Engineer: The target is a ChrR-like cupin domain-containing protein from the Terrabacteria group, possibly just one domain of it, and the binder is an 82-residue minibinder.

Target: MKIDKDGGLVIDTDAMEWRTLAPGVGIKVLRLDRASEEWTIMIRSEKGSVLPPHQHIGNSEIYIIKGAGHHEQAGHFKTGDYVLEPDGATHSPLFFNEEVIQIMFAKGPSQFLDENGNPTFLMDVNMLSGFAEEHVLASA

Starting design: GPSVEERERQMVEAIRRATSPELLAYMKYFFLASADYNIELRELLAATTRSRRERRRYRREARGYRRMKRRLERELAEKERQ

The two are predicted to dock like this:
């Protein structure tokens, strides 16, 4: 990681380790900001993996680095697409029929839900700090 | 695609490499919830697919995730005792 004197940074994400978030799902935590509750992660979802239902608290912006798929709500997405998941958006489970790599810029927590829509756990800066490398934690 | 067994090995390795109680607490919460969801989704897909081949596959995968969940529970409990 390289930090300039104005607080800008360059991260070689290829040098980072994918941390196991769920079966078939890995993440790289790129940025955590406790003051704004914003975070940035890369997500690698293997073929046949699934993310549980969740609700965004705040806008999440996604860029598809590799692969293609679809959600019931968002429709089809492919490599190079930008996806906006606005504040309050609730997702059906995302089942991946091929490997997808994406980067997500979240403006708040994601509340994961059970099959009845009840909250299960919160993905936020605090939870994600458990998966972050030291240089990311130092700049949080 | 990657097998349920390979995913299980990755999850176990992550638990064994964890160095703090806080990280283990987050892993316990998220890993077990994700395993449950993978079981439930495959059971639903098996119940709704018209393909006999796909139905057998989804049922096999669901059994694999049940085994994974039991192993993750044991690994997390063992790690907490250390």
């Amino acid at each position: 990681m390289k930090i300039d004197k104005d607080g800008g940074l360059v991260i070689d994400t290829d040098a980072m380790e994918w941390r196991t978030l769920a079966p078939g799902v890995g993440i790289k935590v790129l940025r955590l900001d406790r003051a704004s509750e914003e975070w940035t992660i890369m997500i690698r979802s293997e073929k046949g993996s699934v993310l549980p239902p969740h609700q965004h608290i705040g806008n999440s912006e996604i860029y598809i680095i590799k692969g293609a798929g679809h959600h019931e709500q968002a429709g089809h997405f492919k490599t190079g697409d930008y996806v906006l998941e606005p504040d309050g958006a609730t997702h059906s489970p995302l089942f991946f029929n091929e490997e997808v790599i994406q980067i997500m810029f979240a403006k708040g927590p994601s509340q994961f839900l059970d099959e009845n829509g009840n909250p299960t756990f919160l993905m936020d800066v605090n939870m994600l700090s458990g998966f972050a490398e030291e240089h990311v934690l130092a700049s949080a | 695609g990657p097998s349920v067994e390979e995913r299980e090995r990755q999850m176990v390795e992550a638990i064994r490499r964890a160095t703090s109680p806080e990280l283990l607490a987050y892993m316990k919460y998220f890993f077990l919830a994700s395993a449950d969801y993978n079981i439930e989704l495959r059971e639903l897909l098996a119940a709704t697919t018209r393909s006999r081949r796909e139905r057998r596959r989804y049922r096999r995968e669901a059994r694999g995730y049940r085994r994974m969940k039991r192993r993750l529970e044991r690994e997390l409990a063992e790690k907490e005792r250390q």

How does the design sit?

Analyst: Every structure here is a computed model, and every binding outcome is a prediction from those models. The binder's second helix runs along the target, with F30 against target L21, F112 and F121, and Y37 against target P52, P53 and P93. From the first helix, R7 forms a salt bridge with target E46, while Y65 and M68 on the third rest on target P23. This design is our first reference.

Engineer: What does the replacement L41V do, on the second helix?

Analyst: It ranks better and becomes the reference. Leucine touches target V50, and valine keeps that contact while adding target F95. The compact, branched side chain seems to fit this hydrophobic spot more closely.

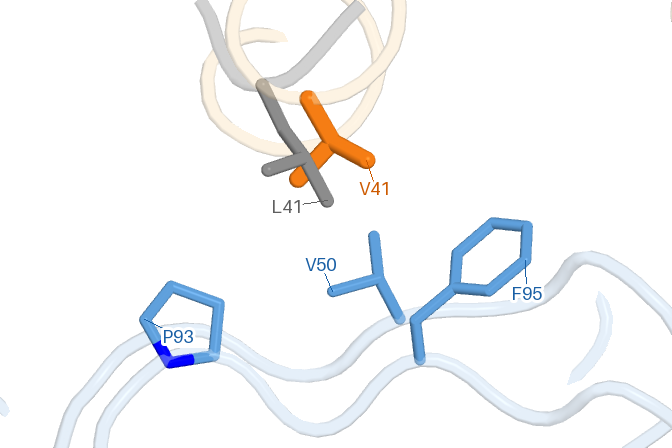
L41V beside target V50, P93 and F95, with the old side chain gray, the new one orange and target residues blue. The close-ups each come from a single predicted structure, whose polar contacts are dashed; the text counts only contacts that most of the models share.

Engineer: And L23M, near the start of that helix?

Analyst: Predicted affinity is far lower. Both residues lie against target G130 and F131, but the binder shifts and its R7 leaves target P23. Flexible methionine may hold this end less precisely than leucine.

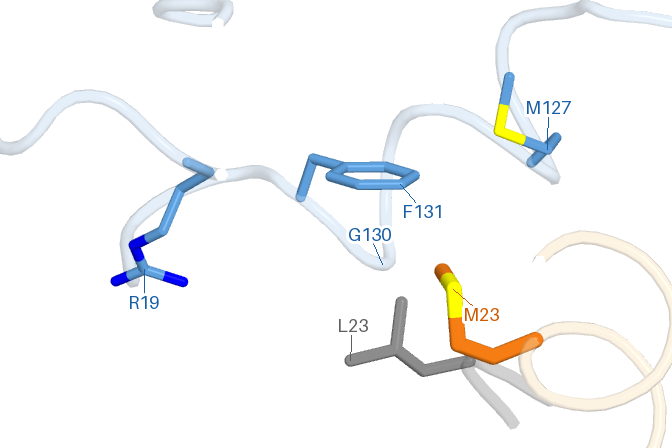
L23M with target M127, G130 and F131.

Engineer: What about Y29M/F31W/R42A?

Analyst: It ranks far worse, and the model cannot place it reliably. In the reference, Y29 meets target F121, F31 meets target L21, and R42 hydrogen-bonds to the backbone of target G48. Any of the replacements could be responsible.

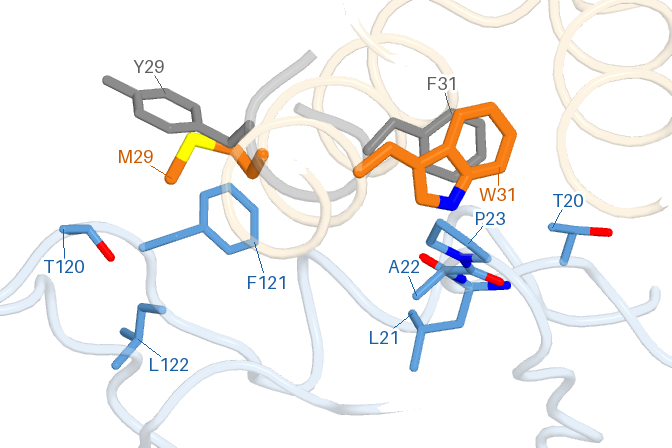
F31W and Y29M laid onto the earlier pose, near target L21 and F121.

Engineer: How does F30K/S34Y/Y37F fare?

Analyst: By the model it is much less likely to bind, and it sits differently. Position 34 still touches target P23, but K30 loses the phenylalanine's hydrophobic partners, and F37 loses the target prolines and a hydrogen bond to the backbone of target E115. A charge facing that greasy patch is plausibly costly, though this round cannot isolate it.

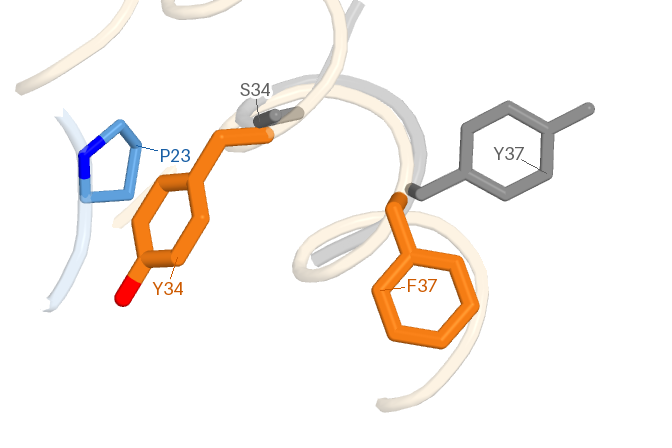
Y37F and S34Y near target P23, with the old binder laid onto the new pose.

Engineer: What happens with F30V?

Analyst: It is predicted to improve binding, so the reference now carries it alongside L41V. Valine gives up target L21 and F121 and keeps F112. Meanwhile binder Y26 reaches target F112 and binder E22 reaches target N126, although R7 leaves target P23. A smaller nonpolar residue may let its neighbours settle closer.

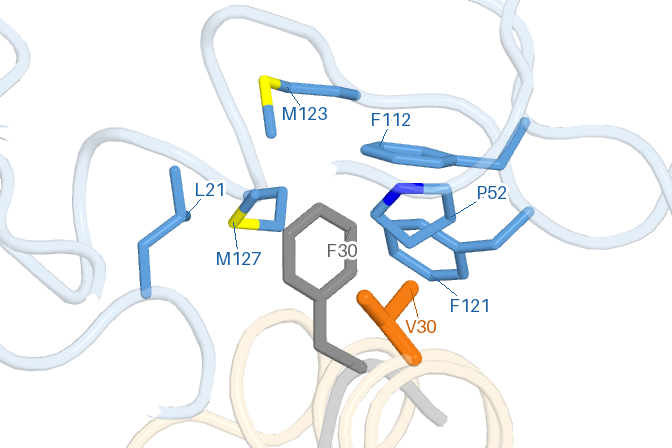
F30V among target L21, F112 and F121.

Engineer: And E40A, further along the helix?

Analyst: That ranks far worse. Neither residue touches the target consistently, so direct contacts don't explain it. Elsewhere, binder A33 and S34 gain target P52, while binder R17 and E22 lose target R19 and N126, respectively.

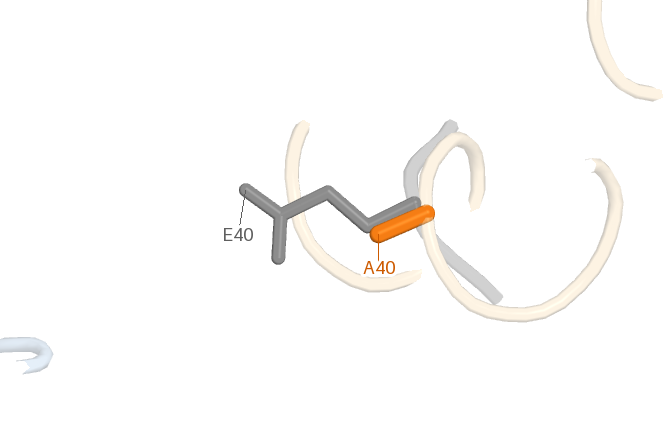
E40A, with no target residue close enough to be drawn.

Engineer: What comes of R7Y/Q10L/R42K?

Analyst: Predicted affinity falls steeply. Y7 hydrogen-bonds to target E46, but the arginine's salt bridge and its bond to the target K47 backbone are gone. K42 loses the bond to target G48, and L10, like glutamine, only grazes target T20. The lost polar anchors are likely causes, but their shares are unknown.

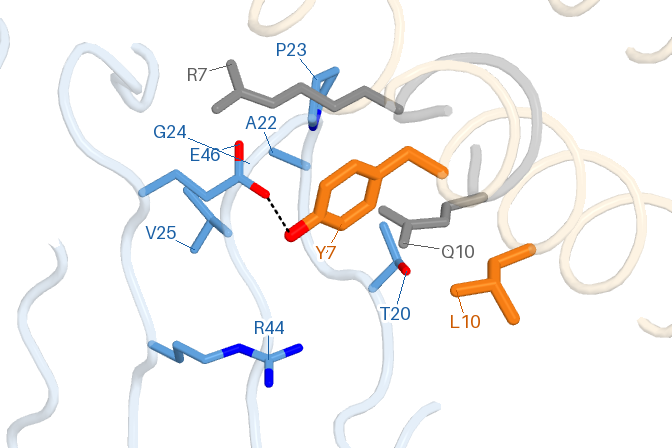
R7Y and Q10L near target T20, G24 and E46.

Engineer: What about Q10K, on the first helix?

Analyst: It ranks worse. In place of a glancing contact with target T20, lysine brings a positive charge near target R44, which probably repels it.

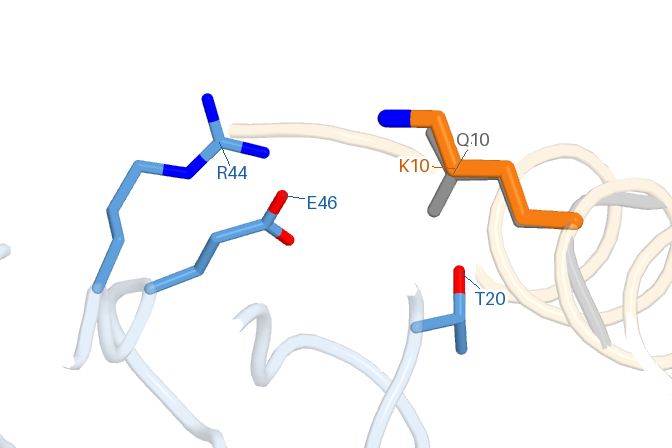
Q10K with target T20, R44 and E46.

Engineer: And Q10R/R42M/Y65Q?

Analyst: This one is much less likely to bind, by the model, and has no dependable placement. It puts a positive charge at position 10, removes the side chain that bonds to target G48, and takes a ring away from target P23. Those effects cannot be separated here.

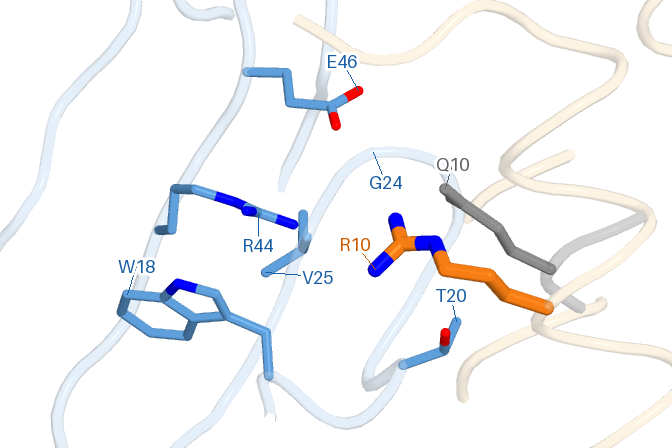
Q10R laid onto the earlier pose, near target T20, R44 and E46.

Engineer: What does Y37F do alone?

Analyst: It is predicted to impair binding severely, leaving the binder's position uncertain. Tyrosine lies against target P52, P53 and P93, and phenylalanine differs only in lacking the hydroxyl. That group therefore seems important, perhaps through the bond to the target E115 backbone seen in some of the models.

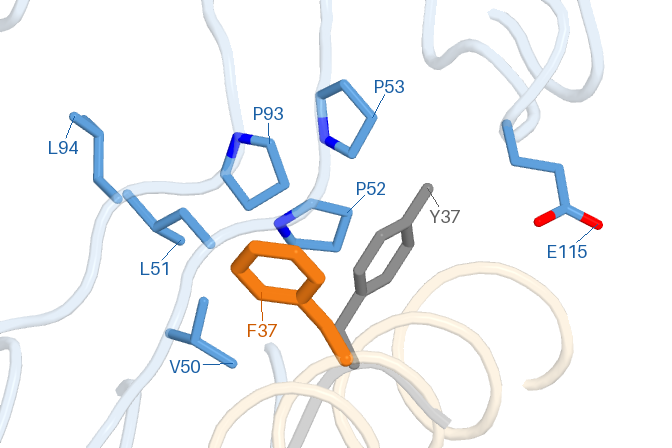
Y37F laid onto the earlier pose, beside target P52, P53, P93 and E115.

Engineer: How about R7M?

Analyst: It ranks far worse. Methionine touches target P23 but cannot supply the salt bridge to target E46 or the bond to target K47. Binder R17 also loses its salt bridge with target E17. Nonpolar contact appears a poor substitute for arginine's polar ones.

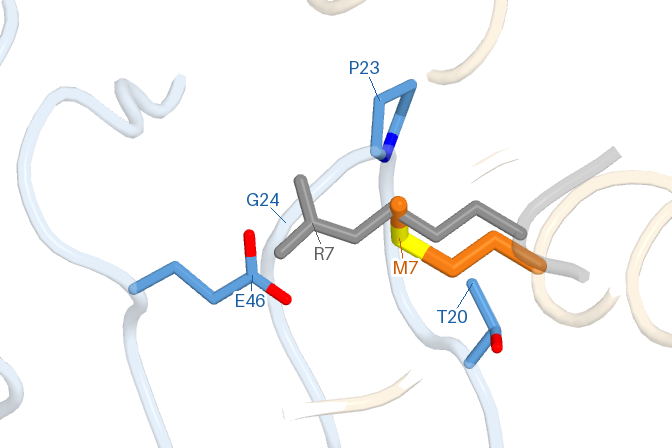
R7M near target P23, G24 and E46, with the old binder laid onto the new pose.

Engineer: What happens with P2V/Y29T/F31Y?

Analyst: Predicted affinity is higher, and all three join the reference. V2 touches target E46 as proline did, while T29 only brushes target T120 and F121. Y31 keeps the ring against target L21, adds contact with target T20 and hydrogen-bonds to its backbone. That bond is an attractive explanation, but no replacement here is tested alone.

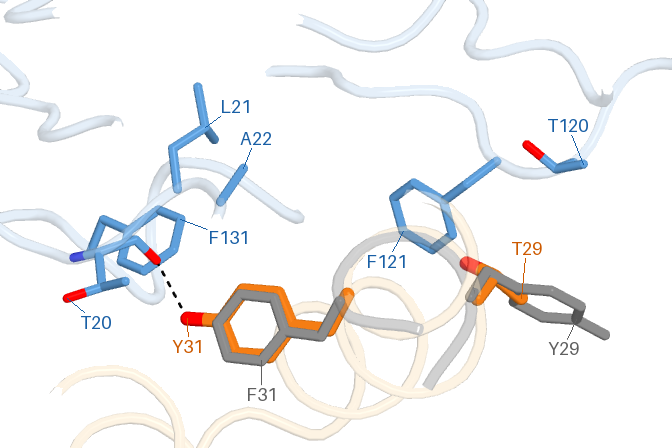
F31Y and Y29T with target T20, L21, T120 and F121.

Engineer: And R17N/Y31F/Y37N?

Analyst: The variant ranks worse and adopts another pose. N17 lacks the salt bridge to target E17, and F31 moves from target T20 and L21 to T120 and F121. N37 leaves the target prolines for R19, G130 and F131. Losing several polar anchors together may let the binder relocate.

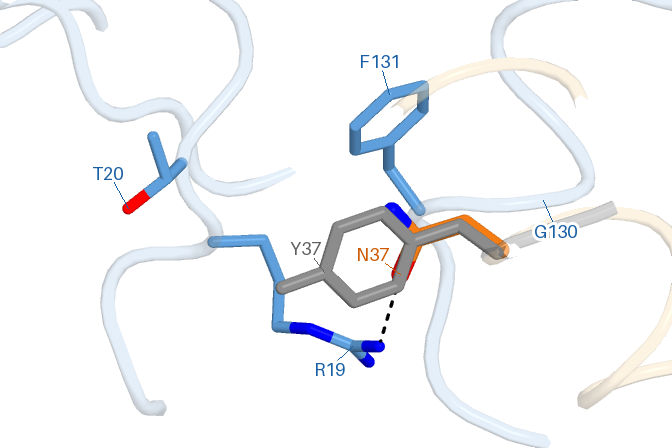
Y37N near target R19, G130 and F131, with the old binder laid onto the new pose.

Engineer: What about R7K/S20V/L45E?

Analyst: Predicted affinity is much lower. K7 keeps the salt bridge with target E46 but not the backbone bond to target K47. V20 lies closer against target G130 than serine did, while E45 loses leucine's contact with target F95. Either loss could matter, and a carboxylate is generally a poor partner for a phenyl face.

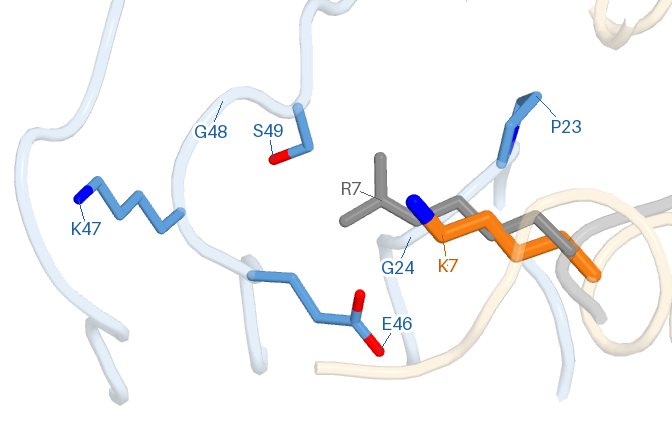
R7K with target P23, G24, E46 and K47.

Engineer: How does M11V/Y37M/E40H do?

Analyst: It ranks far worse, with the binder lying differently. V11 trades target T20, A22 and P23 for E115. M37 moves toward target L21, F112 and F121, and H40 bonds to the target T20 backbone, where glutamate had merely been near the like charge of target E115. These new contacts apparently don't compensate for the old arrangement.

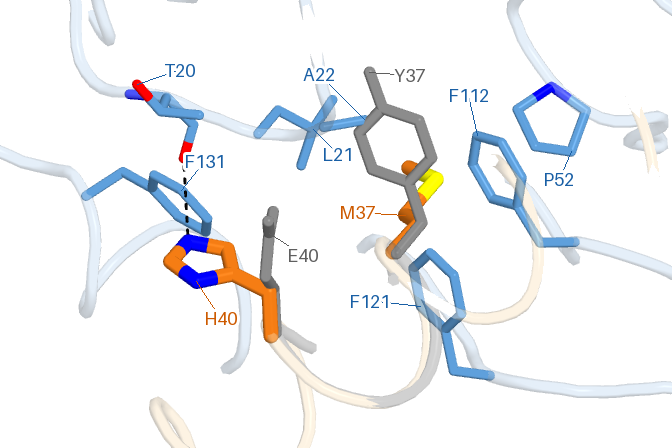
Y37M and E40H near target T20, L21, F112 and F121, with the old binder laid onto the new pose.

Engineer: What does Y65I do, on the third helix?

Analyst: The model makes it far less likely to bind. Tyrosine rests on target P23, whereas isoleucine finds no lasting partner, and binder R7 loses its bond to target K47. Aromatic rings stack well against proline, and the shorter residue probably cannot reach.

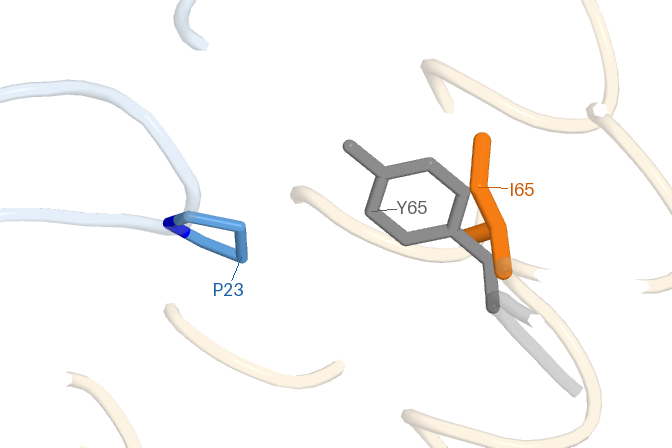
Y65I beside target P23.

Engineer: And E22F, on the second helix?

Analyst: It is predicted to impair binding sharply. Glutamate lies against target N126 and M127, but phenylalanine ends up at target V50 as the binder moves, and binder Y37 loses target P52 and P93. An exposed ring may favor a competing placement.

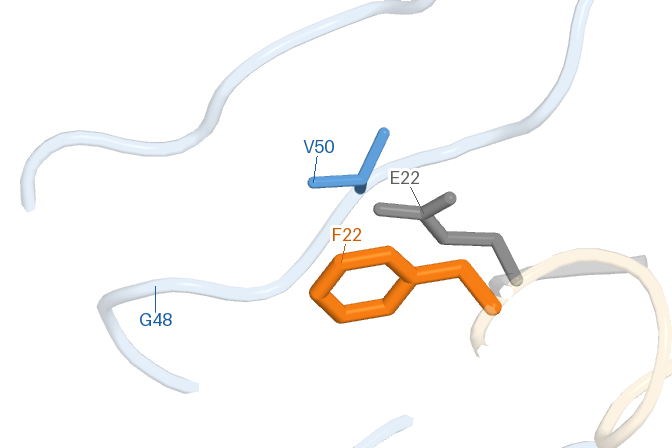
E22F near target G48 and V50, with the old binder laid onto the new pose.

Engineer: What about M68E?

Analyst: It ranks far worse. Methionine covers target P23, while glutamate hardly reaches it, and binder R7 again loses its bond to target K47. The proline's nonpolar ring seems to suit a hydrophobic neighbour better than a charged one.

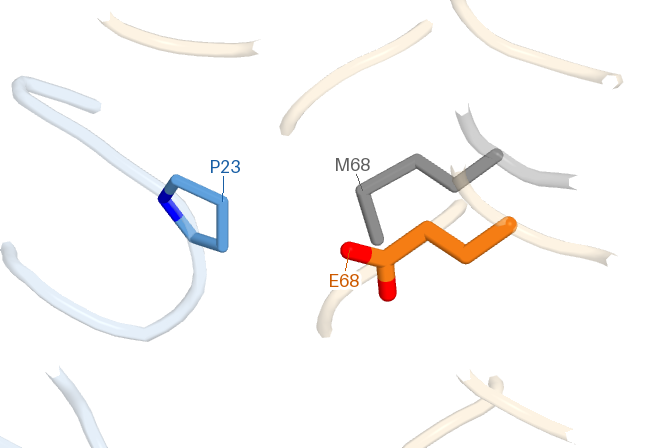
M68E beside target P23.

Engineer: Which design is best overall?

Analyst: The one carrying P2V/Y29T/F30V/F31Y/L41V. It ranks far better than the start, and its interface is predicted with confidence.

Final design: GVSVEERERQMVEAIRRATSPELLAYMKTVYLASADYNIEVRELLAATTRSRRERRRYRREARGYRRMKRRLERELAEKERQ

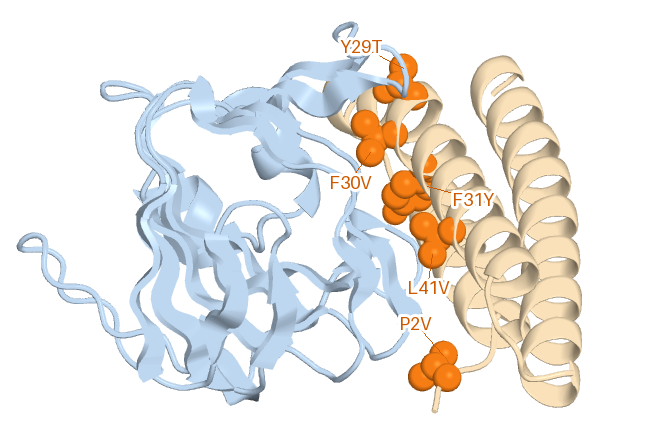
The final complex, with the target pale blue, the binder pale orange and side chains that differ from the start as orange spheres.

Engineer: So what does this target want from a binder?

Analyst: The predictions favor compact hydrophobic residues along the second helix: V30 against target F112 and V41 against target V50 and F95, with L23 retained at target G130 and F131. They favor tyrosine at 37, hydroxyl included, beside target P52, P53 and P93, and arginine at 7 for target E46 and the K47 backbone. Target P23 is best covered by an aromatic at 65 and a nonpolar side chain at 68. Y31 at target T20, R42 at target G48 and L45 at target F95 also belong to the best interface, though none is tested alone.

They argue against a positive charge at binder position 10, near target R44, a negative one at 68, and phenylalanine in place of E22. They also favor keeping the binder's E40, even though its contacts don't show why.